# Side-chain swaps in a minibinder for a TerD family protein

The target is a bacterial TerD family protein, possibly a single domain of it.

Target sequence: MAISLSKGGNLSLSKTDPSLTQVLVGLGWDARATDGVDFDLDASAFLLGANDKVRGESDFIFYNQTRSPEGSVEHTGDNRTGDGDGDDEAIKIDLSKVPAEIQKIAITVTIHDGQSRGQNFGQVQNAFIRVVNDQSHVEIVRFDLNEDYSTETAMIFGELYRHNGEWKFRAVGQGYNGGLSAMCGQFGIQI

Starting binder: QQDDEDALYSEERLQLTVNYIGMMTALAEAARAGEYSPEEIARLREIFGRIADRQYEEYLARQ

The two are predicted to dock like this:
């Protein structure tokens, strides 16, 4: 039986499943605008060093750049088969291939064109992130984002990170704006 | 299963990650849209990089 985390909680993946190397990060949600326009949610992963930065642009894994340079992280694409029970997207991680300098892998979901479509995470229900052993198919940990109302178009769902020689998972559930105009405005940058 | 040492993922640390991820997401979406020249995207990447570096340095100084 999987462990359910509350926002901000963490769990040692290495202690919970000492055999874990092949990780499937499953992401799911229920999203539908009242006008019938479908949401287009895209999962991404950021491979971050100790300074909270990627090594280069290749460490941002998303629909248009699906594999990290060393092959440890892979975006497996949209699994929209129309039922409401499975993962909508998945990201695979081979922990044994993650370079030692990468301290954290942040898992995000962005609503593509959300601002222009009047869509945000306040309209998304039953969102979750789960970590599965992809060899045994056993779900290790889950975080349901059932408390977060957000007006933002992007959210960090969770992160896998190194701590004291172990891999751990943290339930994050933090919204943010993913648009260039908003970021430039936030930091006073004129375009 | 929680570890007290792991409390280093404070709200302040989370905000650093959020700011950086937000900047990277914004650059990727802008590049996808094609509404900005490659030169504009590259300049913004340099500016965002310096902001991220400064925020990280300031965070460390407060620890």
């Amino acid at each position: 039986m999987a462990i359910s985390l509350s926002k901000g909680g963490n769990l040692s993946l290495s202690k919970t499943d000492p055999s874990l190397t092949q990780v499937l990060v499953g992401l799911g949600w229920d999203a539908r605008a009242t006008d019938g326009v479908d949401f287009d949610l895209d999962a991404s992963a950021f491979l971050l060093g100790a300074n909270d930065k990627v090594r280069g642009e290749s460490d941002f894994i998303f629909y248009n750049q699906t594999r990290s340079p060393e092959g440890s992280v892979e975006h497996t694409g949209d699994n929209r088969t129309g039922d409401g029970d499975g993962d909508d997207e998945a990201i695979k991680i081979d922990l044994s291939k993650v370079p030692a300098e990468i301290q954290k892998i942040a898992i995000t979901v962005t609503i593509h064109d959300g601002q222009s479509r009047g869509q945000n995470f306040g309209q998304v229900q039953n969102a979750f992130i789960r970590v599965v052993n992809d060899q045994s198919h056993v779900e290790i940990v889950r975080f349901d984002l059932n408390e977060d109302y957000s007006t933002e178009t992007a959210m960090i769902f969770g992160e896998l990170y190194r701590h004291n020689g172990e891999w751990k998972f943290r339930a994050v559930g933090q919204g943010y704006n993913g648009g260039l105009s908003a970021m430039c405005g936030q930091f006073g940058i004129q375009i | 299963q929680q570890d007290d040492e792991d409390a280093l993922y404070s709200e302040e640390r989370l905000q650093l990650t959020v700011n950086y991820i937000g900047m990277m997401t914004a650059l990727a979406e802008a590049a996808r849209a094609g509404e900005y020249s490659p030169e504009e995207i590259a300049r913004l990447r340099e500016i965002f990089g310096r902001i991220a570096d400064r925020q990280y340095e300031e965070y460390l100084a407060r620890q």

Every structure and binding effect here is a prediction model's estimate, and none has been measured.

## Step 1: F48Y

Swapping Phe48 for tyrosine in the binder's third helix makes no appreciable difference to predicted binding. The ring keeps the target's Ile189 and trades Leu180 for Phe187, so one hydrophobic contact seems to replace another. The starting design remains the parent, the best so far and the base for the next swap.

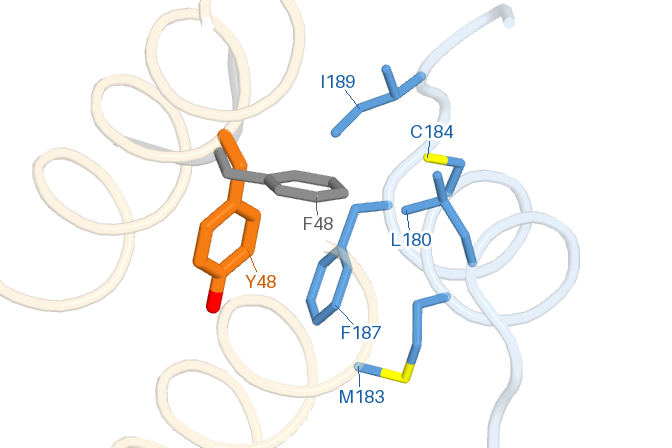
F48Y, with the old side chain in gray, the new one in orange, and target residues including Leu180, Phe187 and Ile189 in blue. Only one of the repeated predictions is pictured each time, with dashes for its possible hydrogen bonds; the discussion ignores those that don't recur across predictions.

## Step 2: Q1D, D6E and L27M

Together, these swaps leave predicted binding level and are not kept. In the first helix, Asp6 hydrogen-bonds to the target's Asn10 and Tyr161 and pairs with Lys168 and Arg170, while Glu6 holds no steady contact. The binder's Glu5 picks up a salt bridge to Arg170, which may compensate. Positions 1 and 27 contribute little contact before or after.

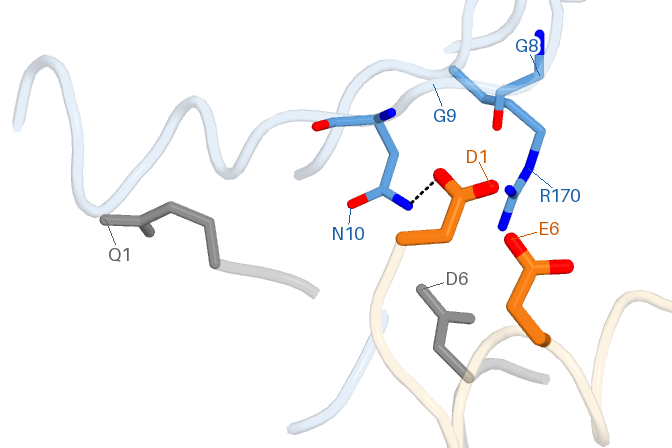
D6E and Q1D near the target's Asn10 and Arg170, with the old binder laid onto the new pose.

## Step 3: T17R

Arginine at position 17, in the second helix, brings a predicted gain. Thr17 hydrogen-bonds to the target's Asp52 and Lys104; the longer, positively charged Arg17 forms salt bridges with both Asp52 and Glu159. These pairings probably outweigh the repulsion from nearby Lys104. This design becomes the parent.

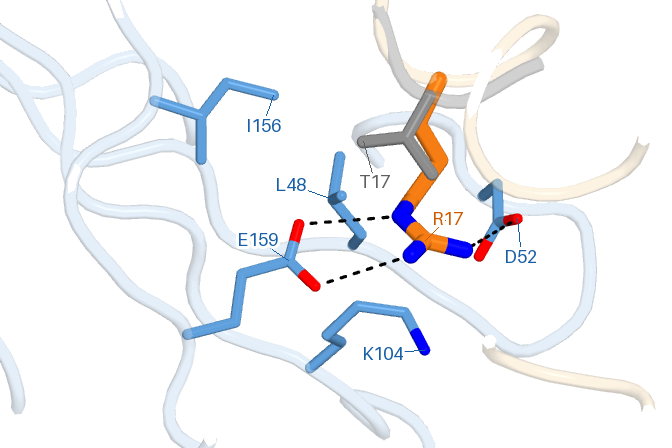
T17R among the target's Asp52, Lys104 and Glu159.

## Step 4: N19Q and A30L

This second-helix pair is expected to make a weaker binder and is dropped. Asn19 rests against the target's Phe187, whereas Gln19 lies against Gln186, and the binder's Met23 also loses Phe187. Leu30 meets Leu180 just as alanine does, but the binder's Ala26 loses that contact. The larger side chains may unsettle the helix, though neither can be blamed individually.

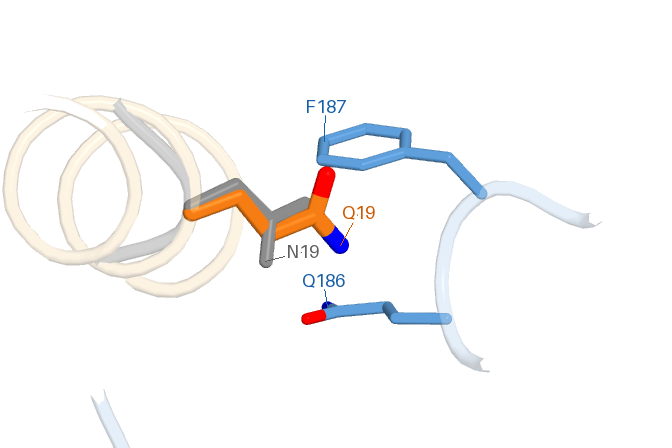
N19Q beside the target's Gln186 and Phe187.

## Step 5: A28K and Q55N

The result is a predicted gain, and both swaps pass into the new parent. In the second helix, Ala28 contacts only the target's Phe60. Lys28 extends along Phe60 and Phe62 and forms a salt bridge with Asp42, suiting a site that offers aromatic rings beside an acid. Position 55 only grazes the target's Phe187 either way, so lysine is the likelier cause, although it is not tested alone.

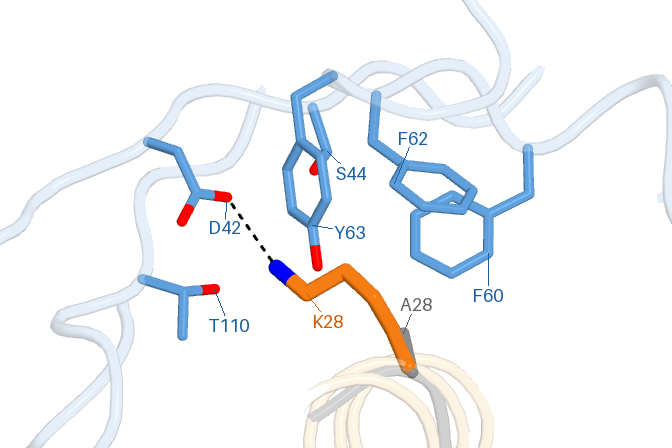
A28K with the target's Asp42, Phe60 and Phe62.

## Step 6: M24F

Phenylalanine at position 24 causes a large predicted loss. In the parent's second helix, Met24 nestles against the target's Phe46 and Phe60. The variant cannot be placed reliably, so its contacts are unknown. A rigid ring may not fit where flexible methionine does, and Met24 stays.

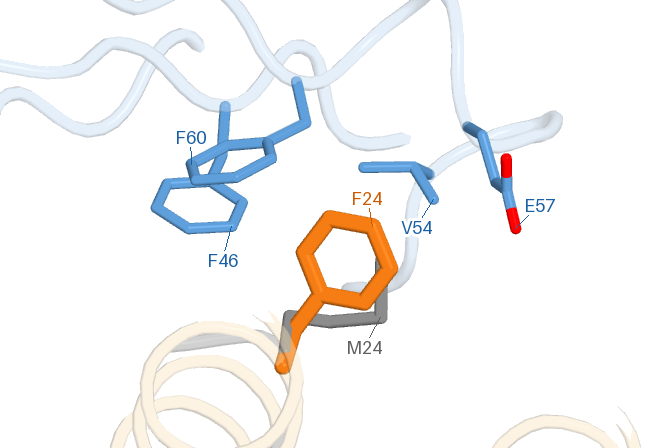
M24F near the target's Phe46 and Phe60.

## Step 7: Y56F

Predicted binding hardly moves with this third-helix swap. Both rings lie against the target's Asn51, suggesting that the tyrosine hydroxyl adds little. The parent is unchanged.

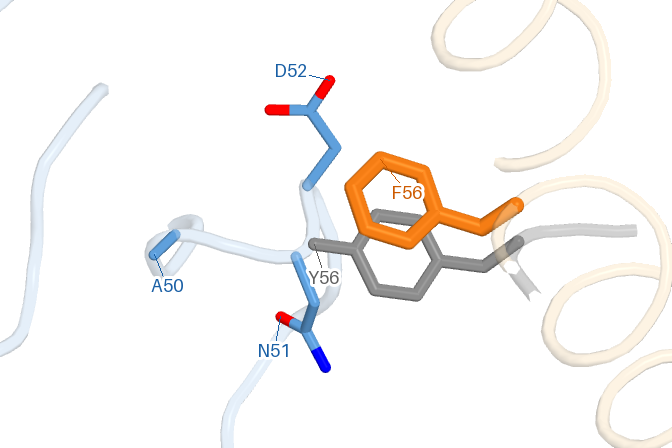
Y56F next to the target's Ala50, Asn51 and Asp52.

## Step 8: I21F, R45N and I51V

The variant is expected to be a much weaker binder and is set aside. Ile21, in the second helix, sits among the target's Phe46, Ile156 and Tyr176. Phe21 keeps these and also reaches Leu48, Ala106 and Thr108, which could mean crowding rather than a better fit.

In the third helix, Asn45 reduces a salt bridge with the target's Glu57 to a hydrogen bond, and the shorter Val51 loses Ile189. The binder's Glu5 also leaves Tyr161 and His163. Any of the swaps could contribute to the loss.

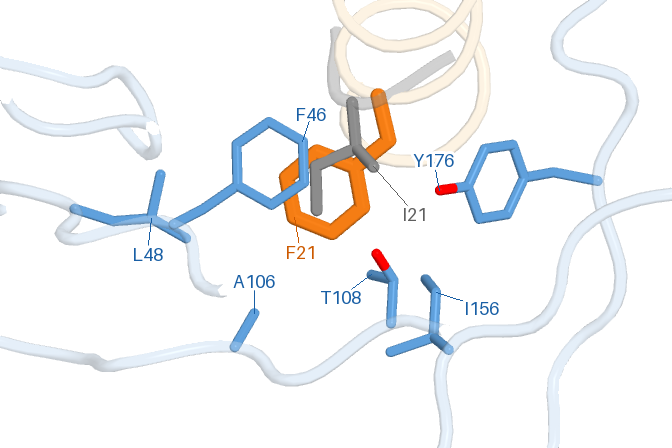
I21F surrounded by the target's Phe46, Leu48, Ala106, Thr108, Ile156 and Tyr176.

## Step 9: G22M

A predicted loss follows this second-helix swap. Gly22 only brushes the target's Tyr176, Gly178 and Met183, while Met22 presses against Ala154 and Tyr176. Meanwhile the binder's Asn19 loses Gln186 and Phe187, and Thr25 loses Gly178. The added bulk probably shifts the helix at a point of close approach, so glycine is retained.

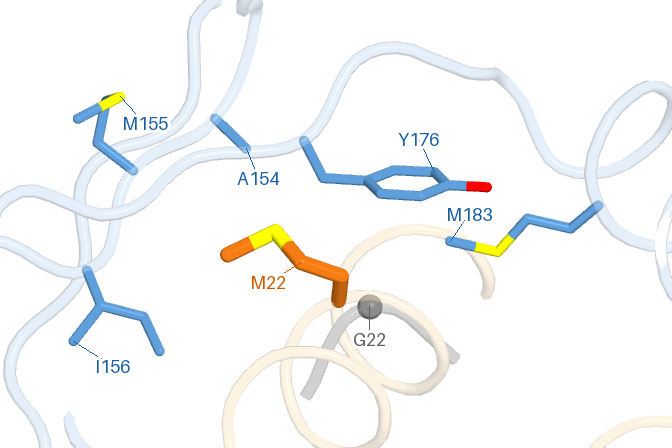
G22M near the target's Ala154, Tyr176 and Met183.

## Step 10: E57A

Trimming the binder's Glu57 to alanine is neutral for predicted binding. Neither residue at this third-helix position makes lasting contact with the target, which fits the outcome. The swap is not adopted.

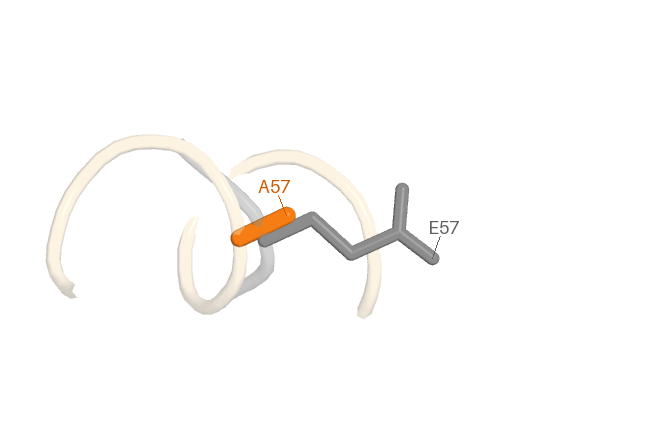
E57A, with no target residue close enough to draw.

## Step 11: N55W

With tryptophan at position 55, the design is expected to bind about as well as the parent. The large ring turns a glancing contact with the target's Phe187 into real packing. However, the binder's Asn19, Leu44 and Ile47 lose contacts with Gln186, Leu180 and Ile189 respectively, perhaps cancelling the benefit. Asn55 stays.

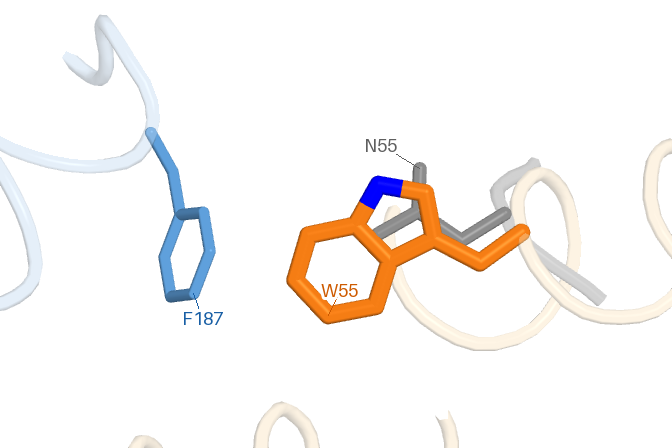
N55W beside the target's Phe187.

## Step 12: I21D

This swap produces a large predicted loss and is discarded. Asp21 keeps the target's Ile156 but loses Phe46 and Tyr176, and the binder's distant Glu5 lets go of Tyr161 and Arg170. Placing a charge in a hydrophobic hollow without a partner is probably costly. Taken with step 8, this suggests that the site suits a medium-sized nonpolar side chain.

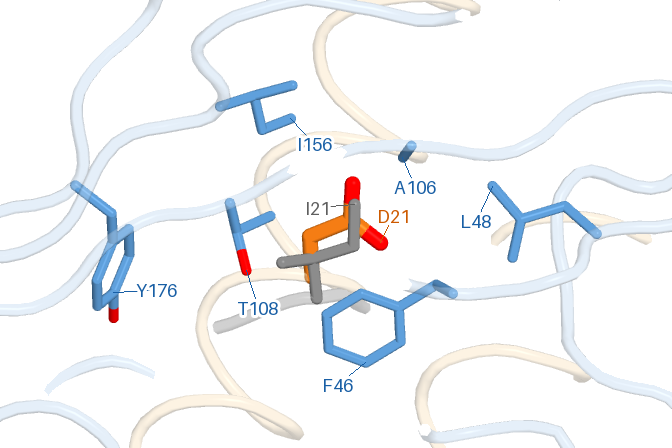
I21D among the target's Phe46, Ile156 and Tyr176.

## Step 13: Y9R, T25Y and R45Q

Combined, these give a far weaker predicted binder with no trustworthy placement, and the parent stands. Each alters a contacting residue, one in each helix. Tyr9 hydrogen-bonds to the target's Glu159 and lies against Tyr161 and Arg170; Thr25 fits against Thr110 and Gly178 and hydrogen-bonds to Tyr176; Arg45 pairs with Glu57. Repulsion at position 9, bulk at 25 and the lost charge at 45 are all plausible causes that this step cannot separate.

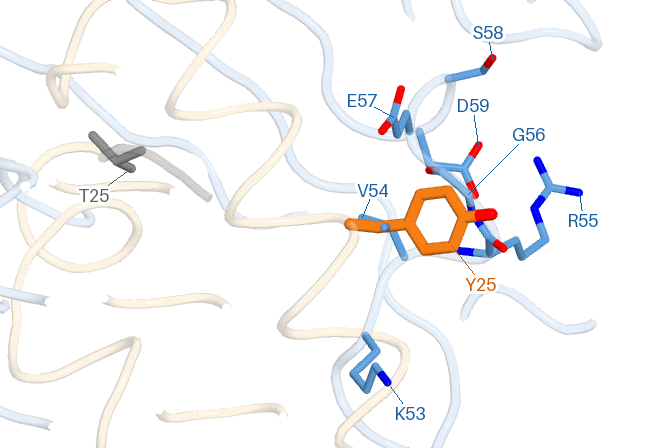
T25Y, with the variant laid onto the parent's pose and the target's Lys53 through Asp59 drawn.

## Step 14: Q1N, N19A and M23I

The predicted loss is large, and none of the swaps is kept. Asn19 hydrogen-bonds to the target's Gln186 and rests on Phe187, whereas Ala19 cannot form that bond and only skims Met183 and Phe187. Ile23 preserves methionine's contact with Phe187, and position 1 loses a faint touch on Asn10. Asn19 is also replaced in the weaker design of step 4, hinting that it matters, but it never changes alone.

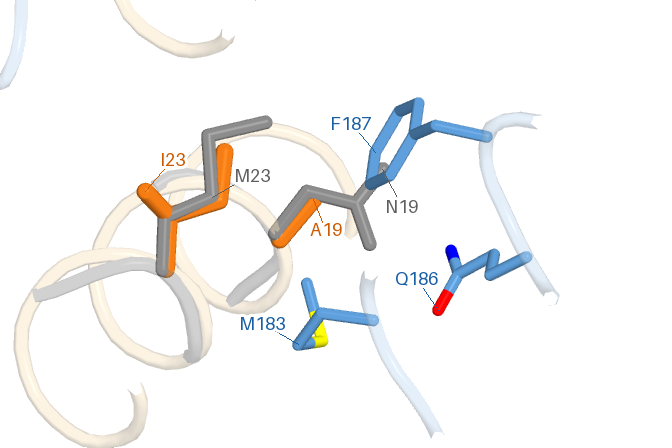
N19A and M23I facing the target's Met183, Gln186 and Phe187.

## Step 15: Q1N and D4Q

These swaps in the binder's N-terminal loop lead to a large predicted loss, with no dependable model of the complex. In the parent, Gln1 and Asp4 make only marginal contact with the target's Asn10 and His163, so the contacts do not explain the result. Both original residues remain.

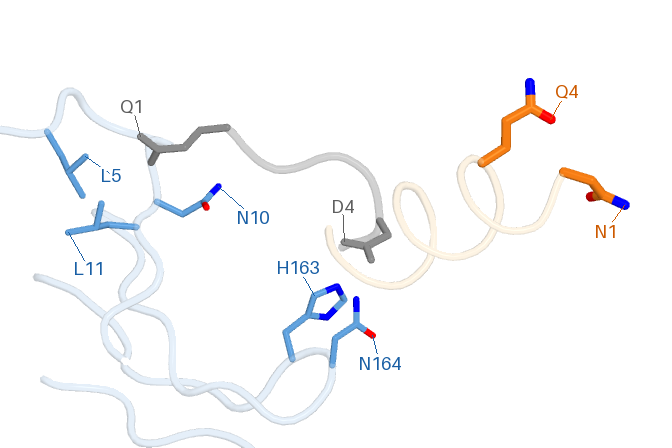
Q1N and D4Q near the target's Asn10 and His163, with the variant laid onto the parent's pose.

## Step 16: Y36H, G49N and Y56F

This combination is expected to be a stronger binder and becomes the parent. In the third helix, Asn49 hydrogen-bonds to the target's Lys53, which glycine scarcely reaches. His36, in the preceding loop, keeps the contact with Leu180, and Phe56 keeps Asn51. Since Y56F alone is neutral in step 7, the gain probably involves the other swaps. The new hydrogen bond is an appealing but unproven explanation.

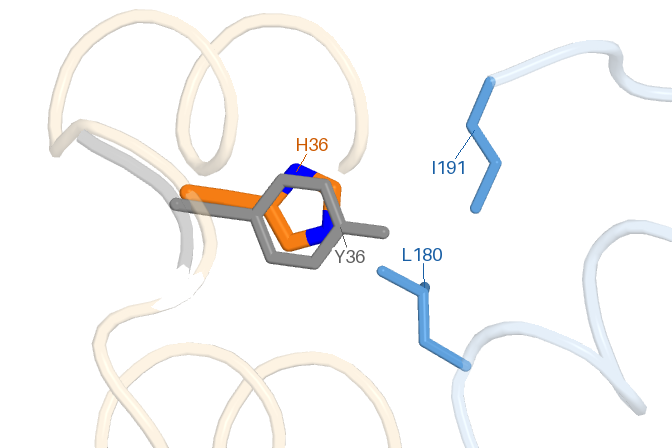
Y36H beside the target's Leu180 and Ile191.

## Step 17: E5I

Isoleucine at position 5 makes for a much weaker predicted binder. In the first helix, Glu5 forms salt bridges with the target's Lys168 and Arg170, hydrogen-bonds to Tyr161 and lies against His163. Ile5 sustains none of these, and the binder's Met24, Thr25 and Ala26 lose contacts too. The acid appears to anchor this end of the binder, and it stays.

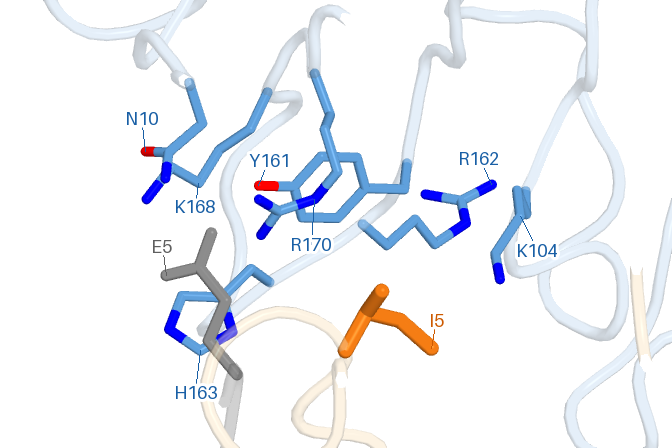
E5I near the target's Tyr161, His163, Lys168 and Arg170.

## The best design and what the target favors

The best design comes from step 16 and carries T17R, A28K, Y36H, G49N, Q55N and Y56F. It is expected to be a much stronger binder than the starting design, and its interface is modelled with confidence.

Final binder: QQDDEDALYSEERLQLRVNYIGMMTALKEAARAGEHSPEEIARLREIFNRIADRNFEEYLARQ

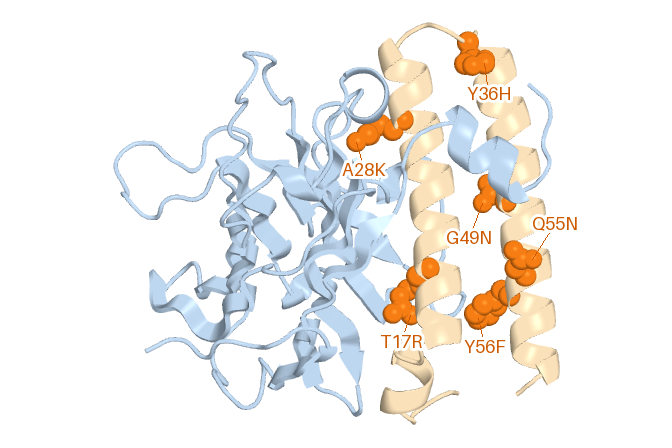
The final complex, with the target in pale blue, the binder in pale orange and the side chains that differ from the start as orange spheres.

The predictions favor a closely fitted hydrophobic center on the binder's second helix. Position 21 suits isoleucine against the target's Phe46, Ile156 and Tyr176, position 24 flexible methionine against Phe46 and Phe60, and position 22 glycine. The binder's Met23, Ala26, Leu44, Ile47, Phe48 and Ile51 cover the target's nonpolar surface from Leu180 to Ile191.

Around that center, the predictions favor complementary charges. Single swaps support an acid at binder position 5 for the target's Lys168 and Arg170, and arginine at 17 for Asp52 and Glu159. Evidence from combined swaps points less firmly to lysine at 28 for Asp42, asparagine at 19 for Gln186 and asparagine at 49 for Lys53. The binder's Tyr9, Thr25 and Arg45 also look worth preserving.

The changes to avoid, on these predictions, are a charge at binder position 21, added bulk at 22 or 24 and possibly 21 or 25, and loss of the acid at 5. The N-terminal loop calls for caution despite its sparse contacts, while positions 48 and 55 to 57 tolerate the swaps tried. Extra contact alone is a poor guide, since larger side chains at 22 and 55 touch more of the target without any predicted gain.